The starting design was a nanobody aimed at a toxin, and it sat against one of the toxin's strands using CDR2 and CDR3. Every structure and binding effect here was computed, not measured in a lab.

Target: MIFEYDPAQSAANLEKHGIDFEAAQALWADELALEIPARTTDEPRFLVIGKIGDRHWAAVITYRGAAVRIISVRRARDQEIAYYESL

Starting nanobody: DVQLVESGGGLVHPGGSLRLSCAASGRTDSIKTMGWFRQAPGKDREFVAAILWILGITYYADSVQGRFTISRDNDKNSVYLQMNSLKPEDTAVYYCAASRAKRVYPLESLVDYWGRGTQVTVSS

Structure prediction before any mutation:
């Protein structure tokens, strides 16, 4: 998996949400991760819900060819956790 | 050891409709996403549509949005692609695809199983 991101946005995400986009790449090691469409105006975006350790995270991404561009990452909300836990 | 068998391809005039079917057999309980790709002559294979099996959430390529509908039949382990308002640029071999990942946008590298393909030709 190839990742892209804006380093300034990654640093801001660490300050705001407690995770940078390097650490967030561990979401793609979760084979149970859920990817669904996210709201978008221009380029298509997706929400990835998964676990890193015992914590659930939600990442907003887009695709650039085969690369994943990480846009933002935050702790998952209760409904997103419920979606993730539903098989 | 999942087999995917497409059907429903053929020749149709512009503005016409076709319904593609893909039946999955074998160890299908691990399949989390099914969908369609297509390859026109001289072009790379491209994503068309996908459906998450459990949640029923769908995603479509921009070029087919509003004209194509993907659906599923859990009892028959099958997915369907209803193709309406067909255009000559929809001419391609259509491939059924399946993935063990719960991802609505399957990169080709994430596809675990491919069908043999079915030809769709839209010609005036």

Numbering is sequential along each chain, not an antibody scheme, and substitutions are always in the binder. In CDR3, K102, V104 and Y105 hydrogen-bonded through their backbones to target E35, R103 formed a salt bridge with it, and L107 rested on target Y63. In CDR2, I54, L55, I57 and Y59 covered target L87, L34, I36, P37 and F46. Each mutant was built on and compared with the template, meaning the best design so far.

Y59->D + V104->A was predicted to be far worse. Both original side chains had packed against target P37 and F46, and the mutant had no reliable pose. Adding a charge while removing bulk probably suited that hydrophobic patch poorly.

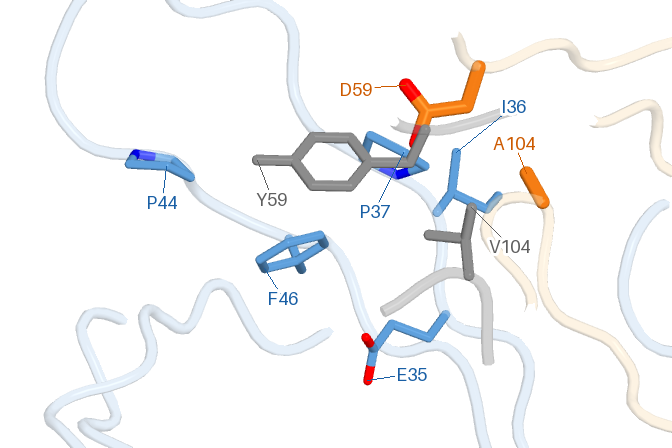
Y59->D + V104->A near target P37 and F46, with old side chains gray, new ones orange and target residues blue. Dashes in these pictures mark polar contacts in a single prediction; some don't hold up in repeat predictions, and the text doesn't count them.

The modelled effect of I57->L + Y59->V + L107->S was much weaker binding. The originals had covered target I36, P37, F46 and Y63. No convincing pose emerged, perhaps because two of those side chains shrank at once.

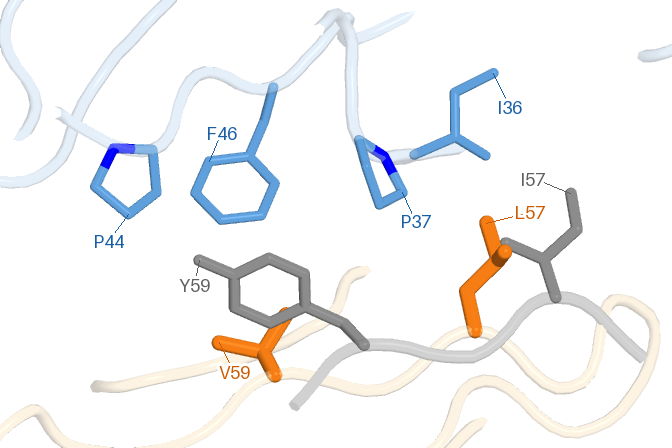
I57->L and Y59->V near target I36, P37 and F46.

K102->I + R103->K + V104->Y gave a far looser predicted binder than the template. This replaced three consecutive residues along target L32 to P37, and the mutant could not be placed confidently. Tyrosine may have been too large for position 104.

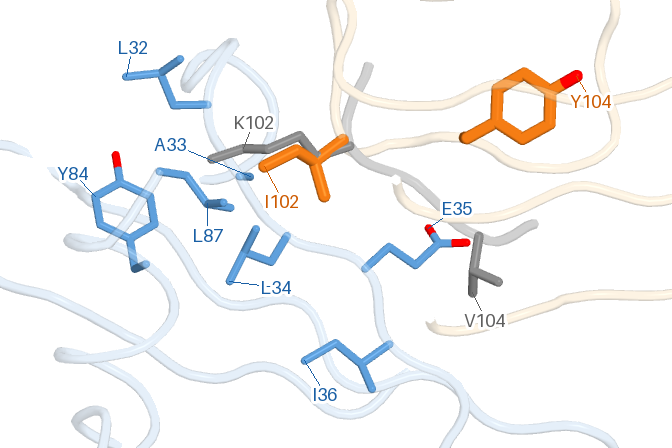
K102->I and V104->Y beside target L32 to I36.

For I54->Y + I57->V + Y59->N, the computed call was worse. The new residues kept the old partners, target L87, I36, P37 and F46, though binder K102 lost target A33. The smaller valine and polar asparagine plausibly covered that surface less well.

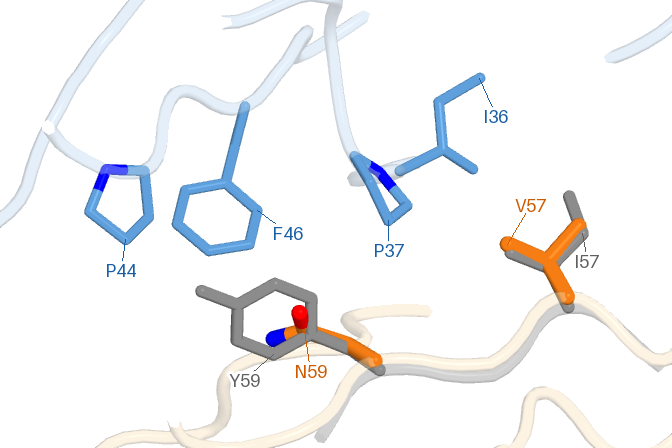
Y59->N and I57->V near target I36, P37 and F46.

L52->I + I57->E + R103->I was expected to weaken binding greatly. L52 had only grazed the strand, while I57 had lain on target I36 and P37 and R103 had paired with target E35. The pose became uncertain, and a carboxylate beside nonpolar residues was one suspect.

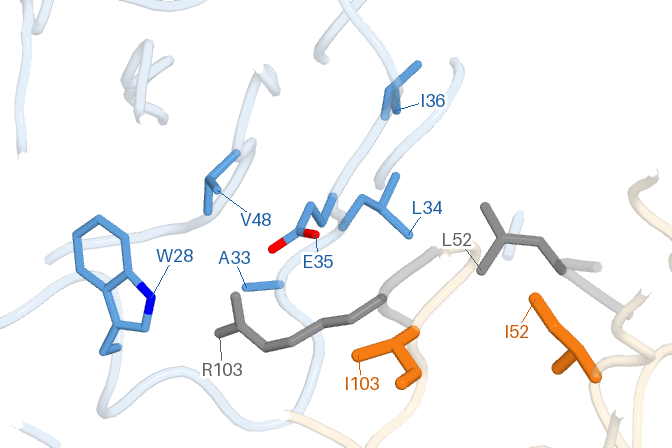
R103->I and L52->I near target W28 and A33 to I36.

With L52->W + Y59->S + R103->Y, the modelled binder was far looser. No dependable pose remained. Serine gave up the ring that had covered target P37 and F46, and tryptophan may have crowded the strand.

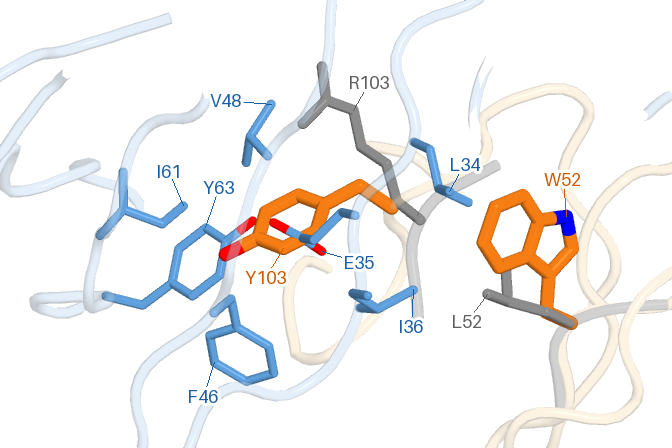
R103->Y and L52->W, overlaid on the template's pose, near target L34 to I36.

The prediction for L55->S + K102->Y + R103->A was far worse. L55 and K102 had both touched target L34, and R103 had lain against target E35. The mutant found no clear placement, possibly because serine and alanine left too little packing.

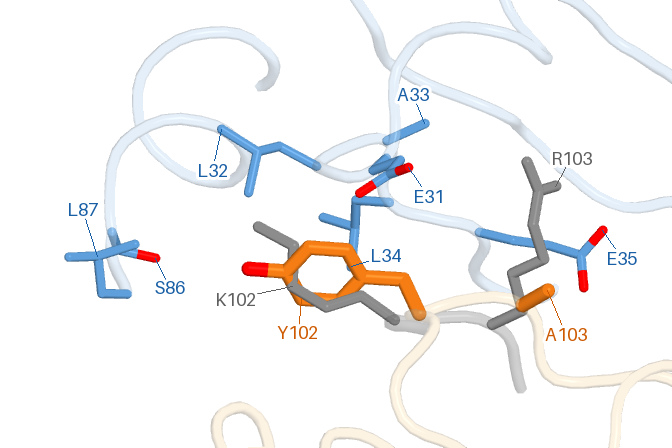
K102->Y and R103->A, overlaid on the template's pose, near target L32 to E35.

I54->W + L55->W + Y59->M was predicted to make binding weaker. W54 stayed on target L87. W55 kept target L34, reached Y83 and L87, and hydrogen-bonded to S86 and the Y83 backbone. M59 held target F46 but lost P37, which may have outweighed those gains.

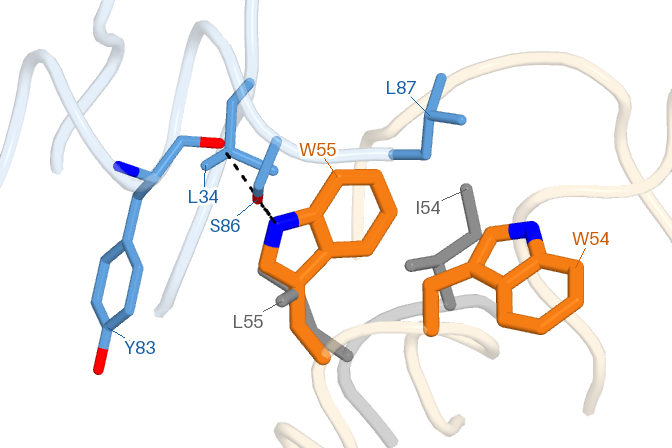
L55->W and I54->W near target L34, Y83, S86 and L87.

Y59->S + V104->F + Y105->F produced a much looser binder in the model. All three originals had packed on target F46, and the mutant lacked a trustworthy pose. Reshaping that whole cluster was probably too disruptive.

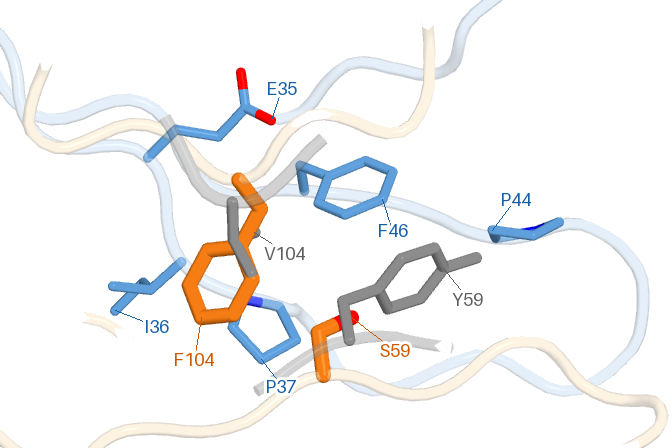
V104->F and Y59->S near target I36, P37 and F46.

Y59->I + R103->H + V104->A drew a computed verdict of far worse. These positions had gripped target E35 to P37 and F46, and the placement was now unresolved. As in the first mutant, 59 and 104 both shrank, suggesting that hydrophobicity without enough bulk fell short.

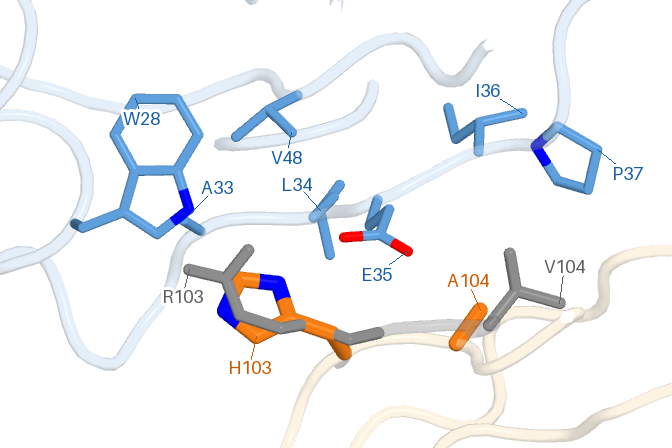
V104->A and R103->H near target E35, I36 and P37.

The expected result of L52->Y + R103->Q + Y105->F was much weaker binding. R103 and Y105 had both engaged target E35, and no firm pose survived. Crowding at 52, the missing charge or the missing hydroxyl could each have contributed.

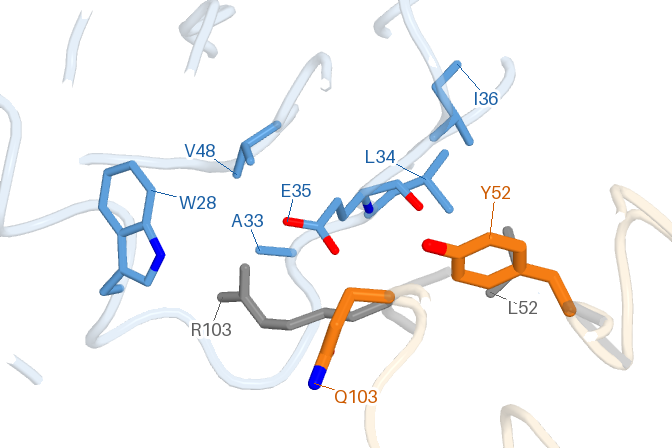
R103->Q and L52->Y, overlaid on the template's pose, near target L34 to I36.

L55->F + Y105->D + L107->F was modelled as far looser than the template. L55 had touched target L34, Y105 target F46 and Y63, and L107 also target Y63. The mutant had no credible pose. Aspartate likely made a poor neighbour for those rings and for acidic target E35.

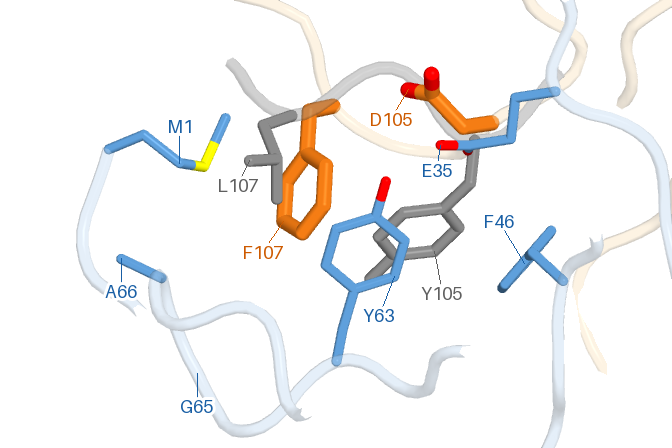
Y105->D and L107->F near target E35, F46 and Y63.

For A101->L + V104->I, the predicted call was far better, and this became the template. L101 reached target E31, where alanine had made no steady contact. I104 kept valine's backbone hydrogen bond to target E35 and its packing on E35, I36, P37 and F46, perhaps filling the space more snugly with its extra carbon. Binder L55 also gained target L87, while R103 lost its salt bridge, so that bridge appeared dispensable. Neither substitution was tested alone.

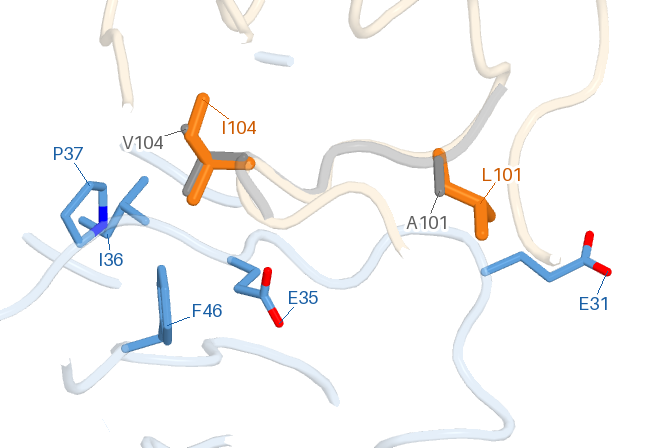
V104->I and A101->L near target E31, I36, P37 and F46.

The predicted effect of K102->Y + R103->F + D112->A was stronger binding, and all three were carried forward. Y102 gave up lysine's hydrogen bond to the target L32 backbone, but kept the backbone bond to target E35 and the packing on L32, L34 and L87. Arginine had packed only on target E35, whereas F103 also reached W28 and A33, plausibly burying more nonpolar surface. Position 112 made no steady contact either way, and binder L101 lost target E31. K102->Y had earlier appeared in a mutant that fared badly, so context seemed to matter.

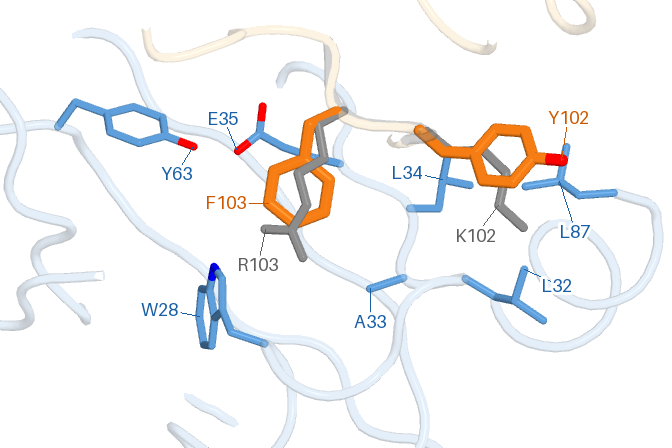
K102->Y and R103->F near target W28, L32 to E35 and L87.

D29->S + P106->L + L110->N gave a tighter predicted binder and became the template. Positions 29 in CDR1 and 106 in CDR3 had no steady target contact before or after, and 110 only brushed target M1 in both. The contacts did not explain this gain.

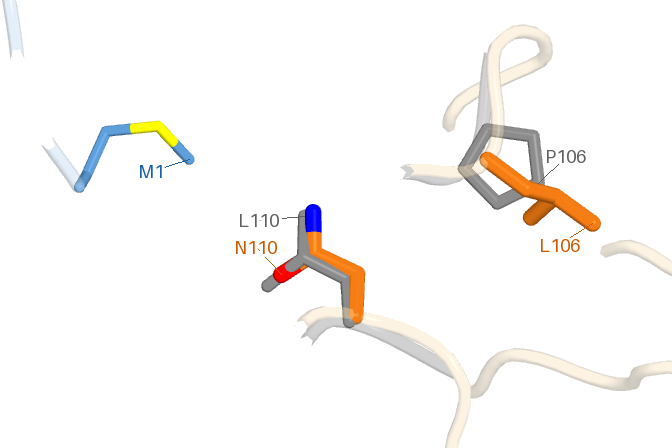
L110->N and P106->L, with target M1.

K32->R + I54->R + Y102->R was computed to make about no difference, so the template stayed. Binder R32 newly skimmed target E31 and L32. R54 packed on target L87 and hydrogen-bonded to its backbone, where isoleucine no longer had a steady contact. R102 added hydrogen bonds to the backbones of target L32, Y84 and S86 but lost packing on L32, and binder L55 lost target L87. The polar gains may simply have offset the lost packing.

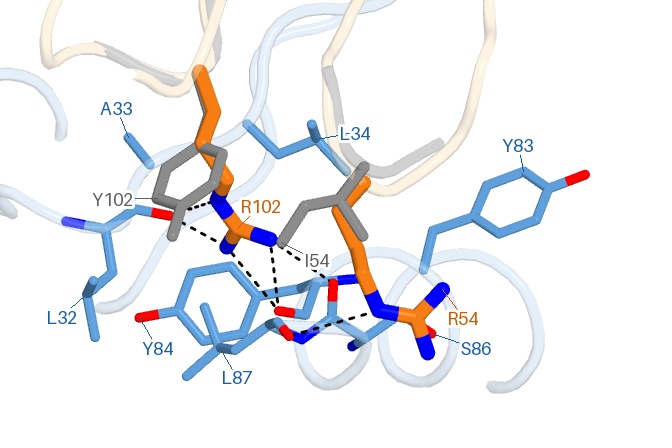
Y102->R and I54->R near target L32, L34, Y84, S86 and L87.

The best design overall carried D29->S + A101->L + K102->Y + R103->F + V104->I + P106->L + L110->N + D112->A. It was predicted to bind far better than the start, with a confidently modelled interface.

Final nanobody: DVQLVESGGGLVHPGGSLRLSCAASGRTSSIKTMGWFRQAPGKDREFVAAILWILGITYYADSVQGRFTISRDNDKNSVYLQMNSLKPEDTAVYYCAASRLYFIYLLESNVAYWGRGTQVTVSS

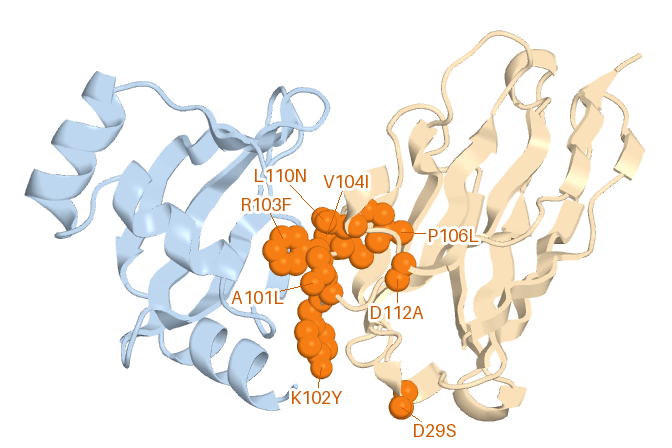
The final complex, with the target pale blue, the binder pale orange and side chains that differ from the start as orange spheres.

For this target, the predictions favored backbone hydrogen bonds from binder 102, 104 and 105 to target E35, surrounded by hydrophobic packing. In CDR3, that meant tyrosine at 102 over target L32, L34 and L87, though arginine seemed tolerable, and phenylalanine at 103 toward target W28 and A33. It also meant isoleucine at 104 against target I36, P37 and F46, with Y105 and L107 on target Y63. In CDR2, they favored keeping L55 on target L34 and L87, I57 on target P37, and Y59 on target P37 and F46.

They argued against replacing Y59, putting alanine or an aromatic at 104, adding acids at 57 or 105, and enlarging 52, although each of those came with other substitutions. Extra hydrogen bonds near the target's C-terminus brought no net predicted gain in the mutants that made them.